Mutational analysis of a nanobody designed against RlpA

The target is the probable endolytic peptidoglycan transglycosylase RlpA.

Target sequence: MRRIFLISALIFLASCAPGGHQWVEYGIASWYGPGFHGRRTASGEVFDMYKLTAAHNHLPFGTIVEVTNLENGKKVTVRINDRGPHKRGRIIDLSYRAAQKIGLIGPGLARVRVRVLKWGKRP

Starting nanobody, numbered sequentially along the chain: EVQLVESGGGLVQAGGSLRLSCVASGITVEDNFIAWYRQPPGNERDWVATIYEEMIYYADSVKGRFTVSRDNAKNTLYLQMNSLEPEDTATYYCWDRFSDIWGQGTLVTVSS

Structure prediction before any mutation:
């Protein structure tokens, strides 16, 4: 069985005041939508596949991130409201609408950069 | 158990054509999201094309040259590759998104 080459997650802790350094992570993005639409996310919010949201394993709920598809250069800003994908090498699952904006629907997977723009307040 | 088996790779001159096959078991190609990916020597895997329901998607680099089709009776997905270029040299894989299973791949070499 052949494995997709994984981009190592790079989590850099800022050594100065909060917001002085960017938190950036690299990895594989996927997307979800049909079958989950209308279900409750891990944050308790009802999942709407047409809104710009995403699942991440660790980022606080409410965190705003920029997701860049490294294979085409397209970007989308999403709010973290869910947990997952809990799969080696996969760092974020985008809503259907977010995936459309960065050309992820057809591929199903893409190498991405996730950059925190604003930290959420929920743990 | 889900299995995907690619075949049809080989050596071809630039400008030539090949048709790749992906035979599925444990799933039906009609009902699943199945993509062709390729890995050029020494490089990362790149997306090529996808079929899901009535929708077919192509990477920009292959539009107009490659065509995906399926034969539901044979549970087989096809990738017809025309006007091949040396940059198309790669191991070609099929991938089922729902099971997250990859085939073992078939090598395509395009000589100049």
């Amino acid at each position: 069985m052949r494995r997709i080459f994984l981009i190592s997650a790079l989590i850099f802790l800022a050594s100065c005041a909060p917001g002085g350094h960017q938190w950036v992570e690299y990895g594989i993005a996927s997307w979800y939508g049909p079958g989950f639409h209308g279900r409750r996310t891990a944050s308790g919010e009802v999942f709407d596949m047409y809104k710009l949201t995403a699942a991440h394993n660790h980022l606080p709920f409410g965190t705003i991130v920029e997701v860049t598809n490294l294979e085409n250069g397209k970007k989308v800003t999403v709010r973290i409201n869910d947990r997952g994908p809990h799969k080696r090498g996969r760092i974020i699952d985008l809503s259907y609408r977010a995936a459309q904006k960065i050309g992820l629907i057809g591929p199903g997977l893409a190498r991405v950069r996730v950059r925190v723009l604003k930290w959420g307040k929920r743990p | 158990e889900v299995q995907l088996v690619e075949s049809g790779g080989g050596l071809v001159q630039a400008g030539g054509s090949l048709r790749l096959s992906c035979v599925a078991s444990g799933i039906t190609v009609e009902d699943n999201f199945i993509a062709w990916y390729r890995q050029p020597p020494g490089n990362e895997r790149d997306w090529v094309a996808t079929i899901y329901e009535e929708m077919i998607y192509y990477a920009d680099s292959v539009k107009g040259r490659f065509t995906v089709s399926r034969d539901n009776a044979k549970n087989t997905l096809y990738l017809q590759m025309n006007s091949l270029e040396p940059e198309d040299t790669a191991t070609y894989y099929c991938w089922d998104r729902f099971s997250d299973i990859w085939g073992q791949g078939t090598l395509v070499t395009v000589s100049s």

All structures and binding outcomes described here come from computation rather than measurement.

The first trial combines p.Thr50Val in CDR2 with p.Arg97Tyr in CDR3, and the variant is predicted to bind much more weakly than the starting design, which serves as the reference. There, binder Thr50 hydrogen-bonds to the backbone of target Gly106, while binder Arg97 lies against target Trp31 and bonds to its backbone. Valine lacks threonine's hydroxyl and tyrosine lacks arginine's flexible reach, but the variant cannot be placed reliably, so the cause is uncertain.

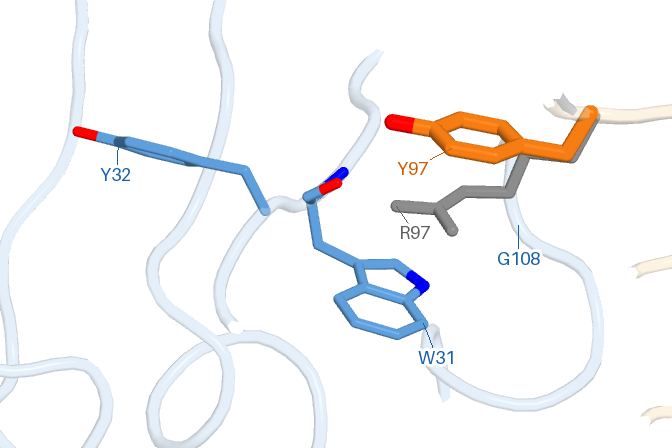
The p.Arg97Tyr mutation overlaid on the reference pose, with the old side chain in gray, the new in orange, and target Trp31, Tyr32 and Gly108 in blue. Throughout, dashed lines are the polar contacts of just the one model drawn; the text goes by what most predictions agree on, which may be fewer bonds.

With p.Phe33Lys in CDR1, p.Tyr57Phe in CDR2, and p.Arg97Ser and p.Asp100Thr in CDR3, the nanobody is predicted to bind far more weakly. It docks differently: Lys33 meets target Ser30 and Trp31 instead of Gly108, Phe57 leaves target Gly106 for a patch including Trp31 and Tyr96, and Ser97 rests on target Gly108. Neutral Thr100 cannot keep the salt bridges that aspartate makes with target Lys87 and Arg90, which may contribute.

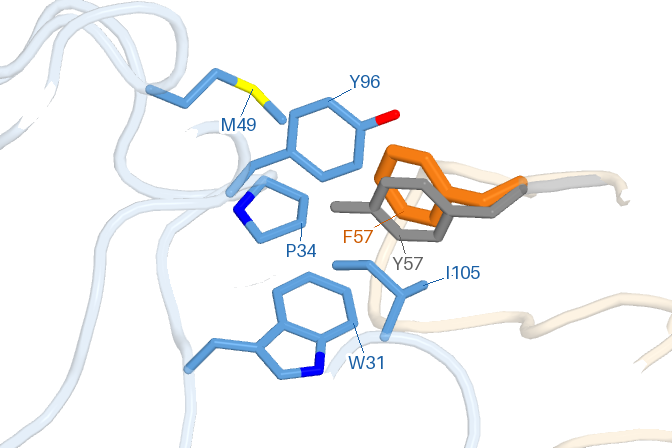
The p.Tyr57Phe mutation near target Trp31, Pro34, Met49, Tyr96 and Ile105, with the old binder overlaid on the new pose.

Together, p.Phe33Leu, p.Thr50Lys, p.Asp100Asn and p.Ile101Ser give a variant that is predicted to bind much more weakly. It has no dependable pose. The mutations remove the ring that covers target Gly108, the hydroxyl that bonds to target Gly106 and the charge that pairs with target Lys87 and Arg90, whereas binder Ile101 in CDR3 has no lasting contact to lose.

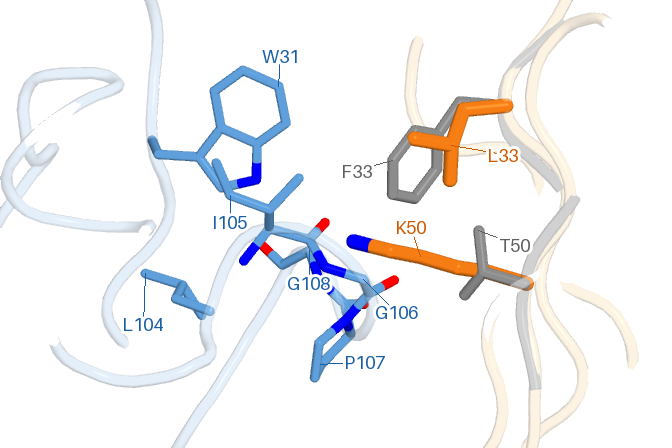
The p.Thr50Lys and p.Phe33Leu mutations overlaid on the reference pose, beside target Trp31 and Leu104 to Gly108.

The pair p.Phe33Gln and p.Asp100Glu is predicted to bind far more weakly, again without a well-defined complex. Glutamate keeps the charge facing target Lys87 and Arg90 but extends its reach, while glutamine replaces the flat ring on target Gly108 with a flexible amide. Either could be responsible.

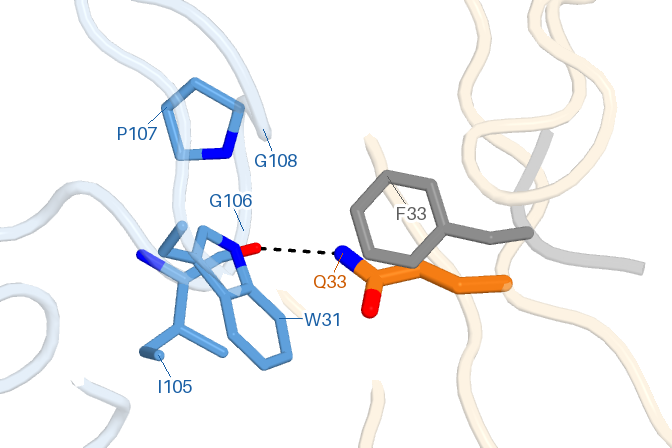
The p.Phe33Gln mutation with target Trp31 and Ile105 to Gly108.

Carrying p.Phe33Leu alone, the binder is predicted to bind much more weakly. Leu33 leans on target Trp31 rather than Gly108. Binder Thr50 gains packing against target Gly106, but framework Glu44 parts from target Arg111. A flat ring probably fits this stretch of exposed backbone better than a branched side chain does.

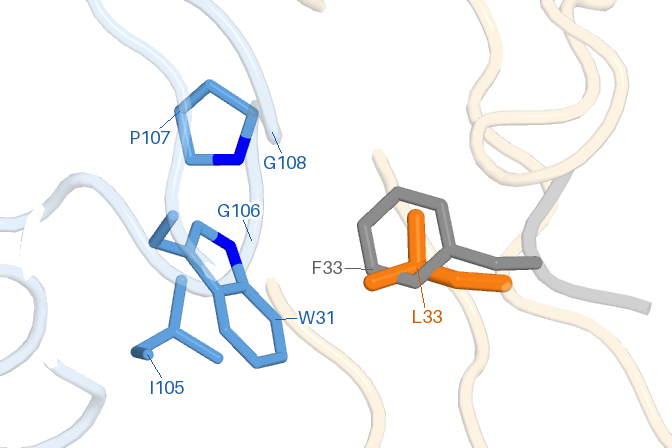
The p.Phe33Leu mutation with target Trp31 and Ile105 to Gly108.

The CDR2 mutations p.Tyr52Trp and p.Met55Glu yield a design that is predicted to bind more tightly. Neither original residue holds a steady contact, but Trp52 now packs against target Trp31 and Pro34. Its larger indole plausibly reaches a nonpolar surface that tyrosine misses. Glu55 has no consistent partner here, although the trial cannot separate the two effects. Both mutations enter the reference.

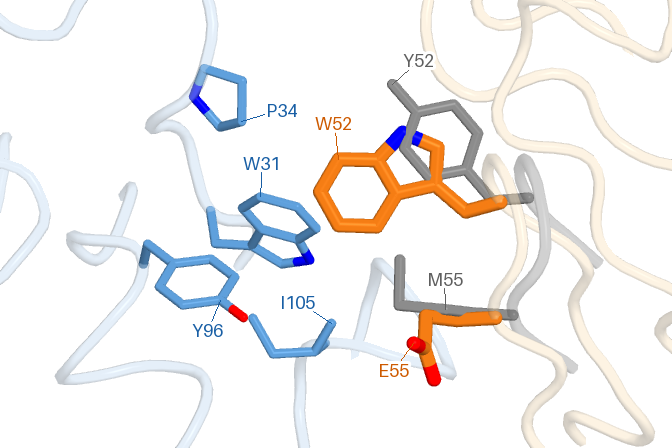
The p.Tyr52Trp and p.Met55Glu mutations with target Trp31, Pro34, Tyr96 and Ile105.

When p.Arg97Leu is added, the nanobody is predicted to bind far more weakly. The hydrogen bond to the backbone of target Trp31 disappears, and leucine only grazes target Ser30, Trp31 and Gly108. The pose shifts, and binder Trp52 also loses its packing on target Trp31. In this sequence background, arginine seems to help hold the binder in position.

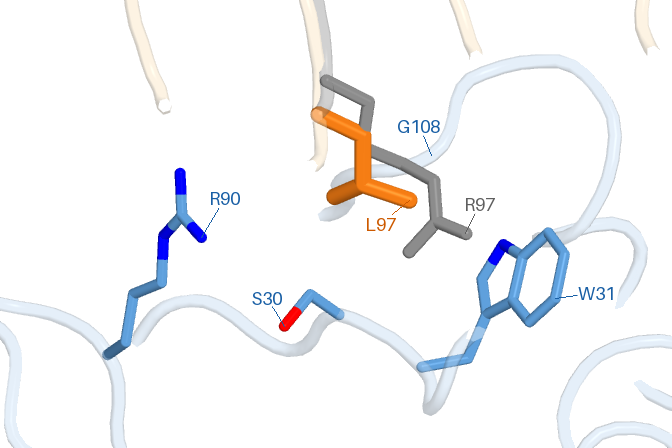
The p.Arg97Leu mutation with target Ser30, Trp31, Arg90 and Gly108.

The p.Phe33His variant is predicted to bind more tightly. Where phenylalanine rests on target Gly108, histidine hydrogen-bonds to the backbone of target Ile105 and Gly106, and binder Trp52 gains contact with Ile105 as well. The imidazole probably suits this loop because it remains a flat ring while offering polar nitrogens to the peptide groups. The reference now includes His33.

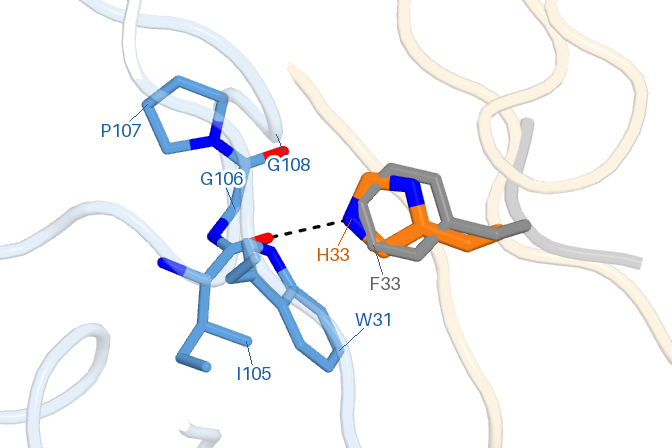
The p.Phe33His mutation with target Trp31 and Ile105 to Gly108.

A trial of p.Ala35Arg in CDR1 with p.Tyr57Pro produces a binder that is predicted to bind much more weakly. No reliable pose emerges. In the reference, Ala35 just brushes target Gly106 and Pro107, so arginine may lack room. Proline removes the ring lying on target Ile105 and Gly106 and may also distort the binder's backbone.

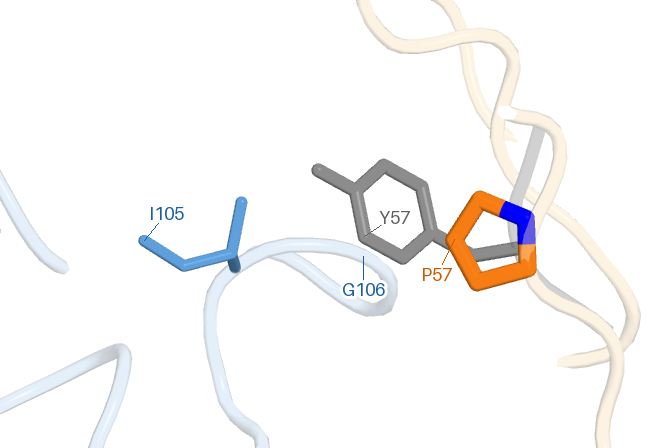
The p.Tyr57Pro mutation overlaid on the reference pose, beside target Ile105 and Gly106.

With p.Thr50Ile and p.Ile101Met, the design is predicted to bind far more weakly, and its placement is uncertain. Binder Thr50 both touches target Gly106 and bonds to its backbone, whereas isoleucine is bulkier and has no hydroxyl. Since binder Ile101 makes no steady contact, position 50 is the likelier cause, though it is not tested alone.

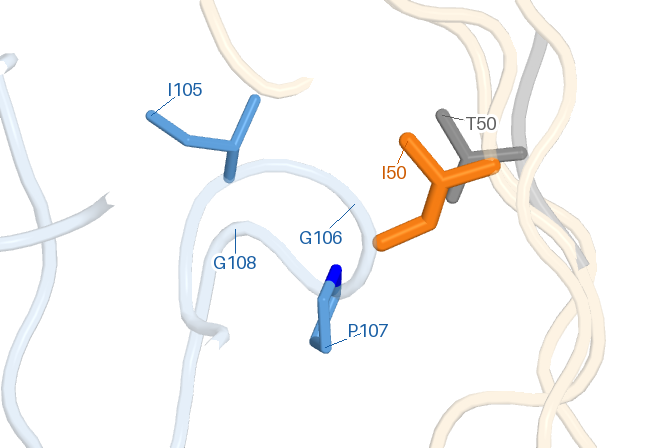
The p.Thr50Ile mutation overlaid on the reference pose, beside target Ile105 to Gly108.

Spanning all three CDRs, the combination of p.Asp31Glu, p.Glu53Arg, p.Arg97Leu and p.Phe98Leu is predicted to bind more tightly. Leu97 gives up arginine's hydrogen bond but settles against target Trp31 and Gly108, and Leu98 reaches target Phe36, where phenylalanine has no stable contact. Binder Glu31 stays free, and Arg53 only skims target Pro34. Binder His33 gains packing on target Trp31, and framework Trp47 gains a bond to the backbone of target Gly106. Because p.Arg97Leu alone is unfavorable in the earlier background, its fit apparently depends on His33 or the accompanying mutations. All four pass into the reference.

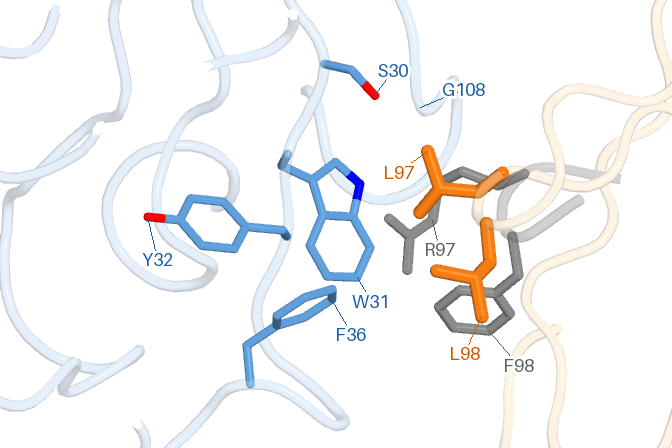
The p.Arg97Leu and p.Phe98Leu mutations with target Ser30, Trp31, Tyr32, Phe36 and Gly108.

After p.Trp95Ile in CDR3, the nanobody is predicted to bind much more weakly. Tryptophan covers target Gly108 and Leu109, while the smaller isoleucine holds neither. The binder shifts, losing the bond from His33 to target Gly106 and the packing of Tyr37 on target Pro107 and of Trp52 on target Ile105. The broad indole thus appears to brace the wider interface.

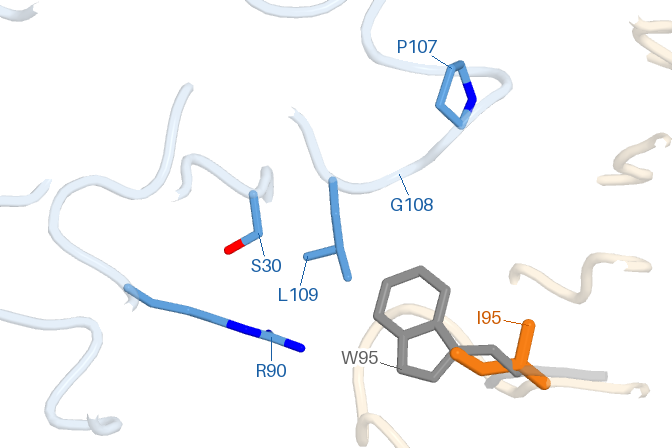
The p.Trp95Ile mutation with target Ser30, Arg90 and Pro107 to Leu109.

The variant bearing p.His33Leu and p.Asp100Ala is predicted to bind more weakly. Leu33 packs against target Trp31 and Ile105 but cannot make histidine's hydrogen bonds, and Ala100 has only a glancing contact with target Lys87 and Arg90 in place of salt bridges. Binder Tyr37 also stops packing on target Pro107. Both polar losses may contribute.

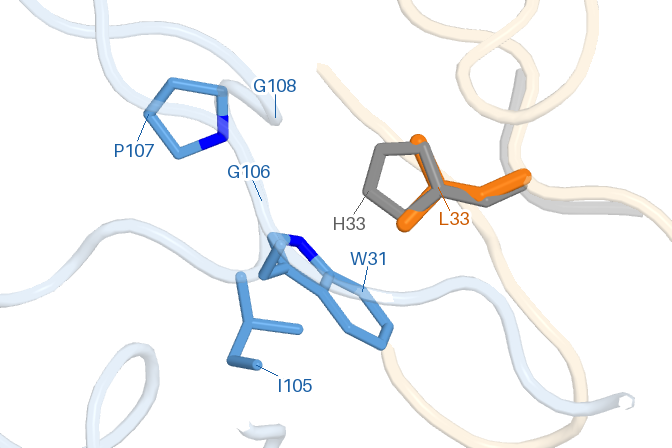
The p.His33Leu mutation with target Trp31 and Ile105 to Gly108.

Combining p.His33Gln, p.Thr50Val, p.Tyr57Phe and p.Leu97Phe gives a design that is predicted to bind far more weakly. It adopts another pose, in which binder residues 33, 50 and 57 leave target Ile105 and Gly106 for the loop around target Pro34. Phe97 lies on target Trp31 and Gly33, and its backbone bonds to target Arg90. Replacing both His33 and Thr50 may release the binder from its original site.

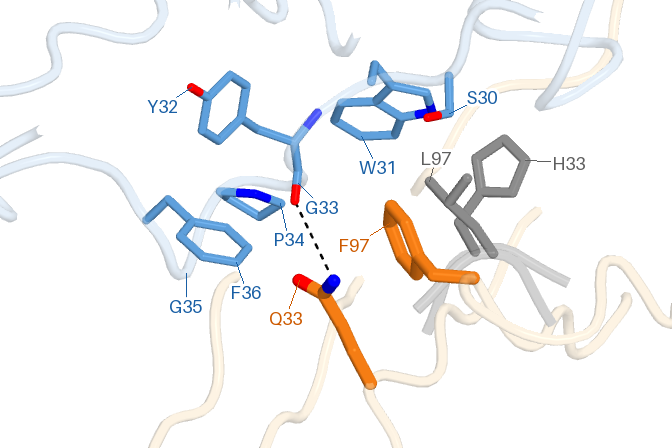
The p.Leu97Phe and p.His33Gln mutations with target Ser30 to Phe36.

With CDR3 altered by p.Trp95Arg, p.Leu97Phe, p.Leu98Ser and p.Asp100Ser, the binder is predicted to bind much more weakly. Phe97 packs against target Ser30, Trp31 and Gly108, and Glu55 gains packing on target Tyr96. However, Arg95 scarcely reaches target Leu109, Ser98 loses target Phe36, Ser100 forms no salt bridge, and binder His33 and Tyr37 lose packing. These losses presumably outweigh the gains.

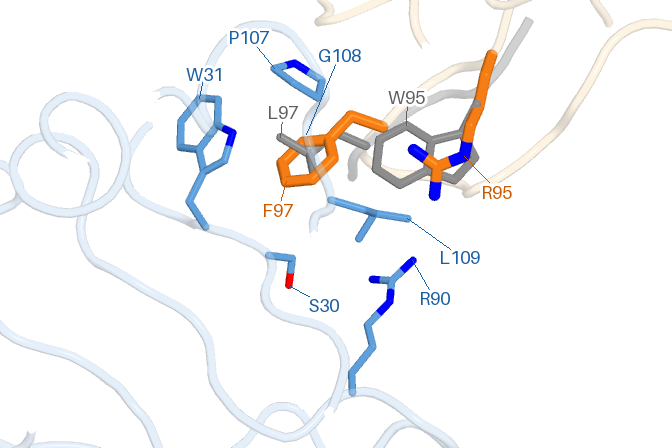
The p.Leu97Phe and p.Trp95Arg mutations with target Ser30, Trp31, Arg90 and Pro107 to Leu109.

The set p.Glu55Lys, p.Tyr57Arg, p.Leu97Ala and p.Leu98Phe is predicted to bind far more weakly. In the current reference, Glu55 hydrogen-bonds to target Tyr96, Tyr57 covers target Ile105 and Gly106, and the two leucines meet target Trp31, Gly108 and Phe36. Added positive charge and a shortened residue 97 may suit these surfaces poorly, but without a trustworthy pose the contacts cannot settle this.

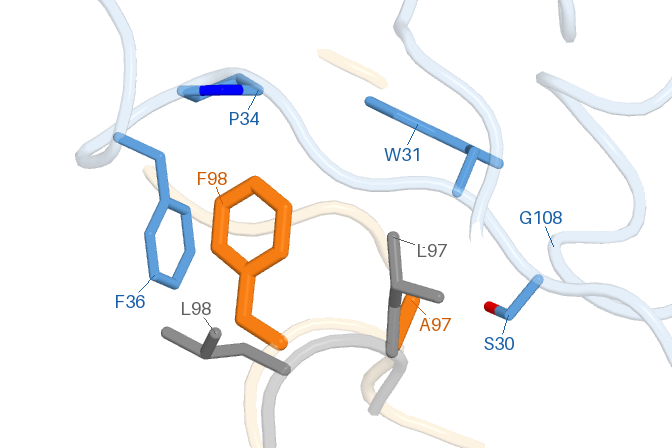
The p.Leu97Ala and p.Leu98Phe mutations overlaid on the reference pose, beside target Ser30, Trp31, Pro34, Phe36 and Gly108.

With only p.Asp100Gly, the design is predicted to bind more weakly. The salt bridges to target Lys87 and Arg90 vanish, as does the packing of binder Tyr37 on target Pro107. This suggests that a carboxylate is useful beside the basic pair, although glycine's flexibility may add to the cost.

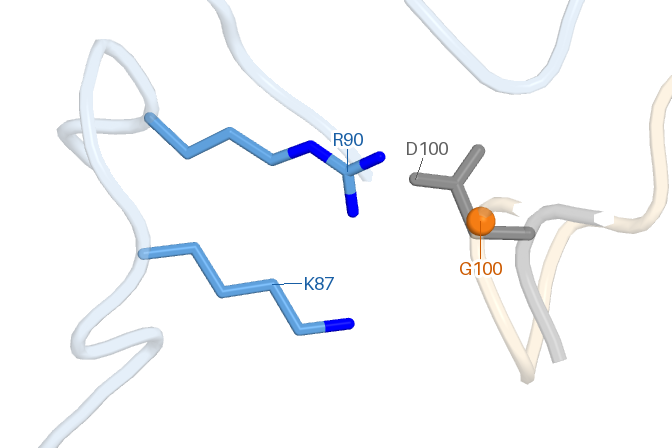
The p.Asp100Gly mutation with target Lys87 and Arg90.

The p.Tyr57Phe variant is predicted to bind about as tightly as the reference. Both rings lie on target Ile105 and Gly106, so the hydroxyl appears dispensable. The reference keeps tyrosine.

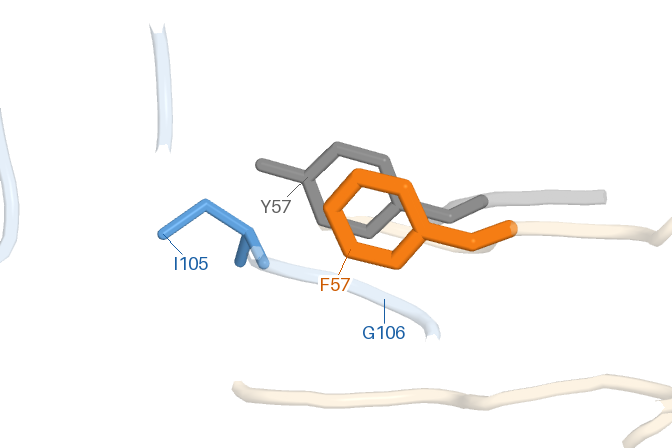
The p.Tyr57Phe mutation with target Ile105 and Gly106.

The best design carries p.Asp31Glu, p.Phe33His, p.Tyr52Trp, p.Glu53Arg, p.Met55Glu, p.Arg97Leu and p.Phe98Leu. It is predicted to bind much more tightly than the starting nanobody, through a confidently modelled interface.

Final sequence: EVQLVESGGGLVQAGGSLRLSCVASGITVEENHIAWYRQPPGNERDWVATIWREEIYYADSVKGRFTVSRDNAKNTLYLQMNSLEPEDTATYYCWDLLSDIWGQGTLVTVSS

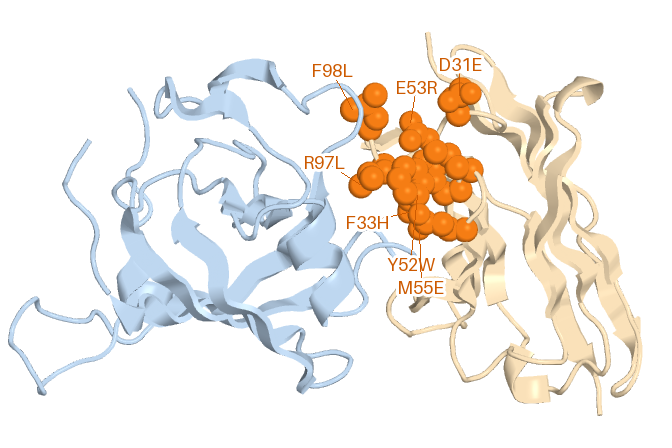
The whole final complex, with the target in pale blue, the binder in pale orange and side chains that differ from the start as orange spheres.

The predictions favor a binder that grips the target loop from Ile105 to Leu109 with flat rings and hydrogen bonds to its backbone. Binder His33, Tyr37, Trp47 and Thr50 supply the bonds, Trp95 supplies a broad supporting surface, and either tyrosine or phenylalanine serves at position 57. Around this core, they favor a large aromatic residue at 52 against target Trp31, Pro34, Tyr96 and Ile105, and aspartate at 100 opposite target Lys87 and Arg90. Leucines at 97 and 98 cover target Trp31 and Phe36, and Glu55 bonds to target Tyr96, although these, like Trp52, show a benefit only in combination with other mutations.

The single mutations argue against leucine at binder position 33, a smaller aliphatic residue at 95 and glycine at 100, and suggest that leucine at 97 needs suitable surroundings. Less directly, the combined trials argue against removing the hydroxyl at 50, placing a bulky residue at 35 or losing the ring at 57.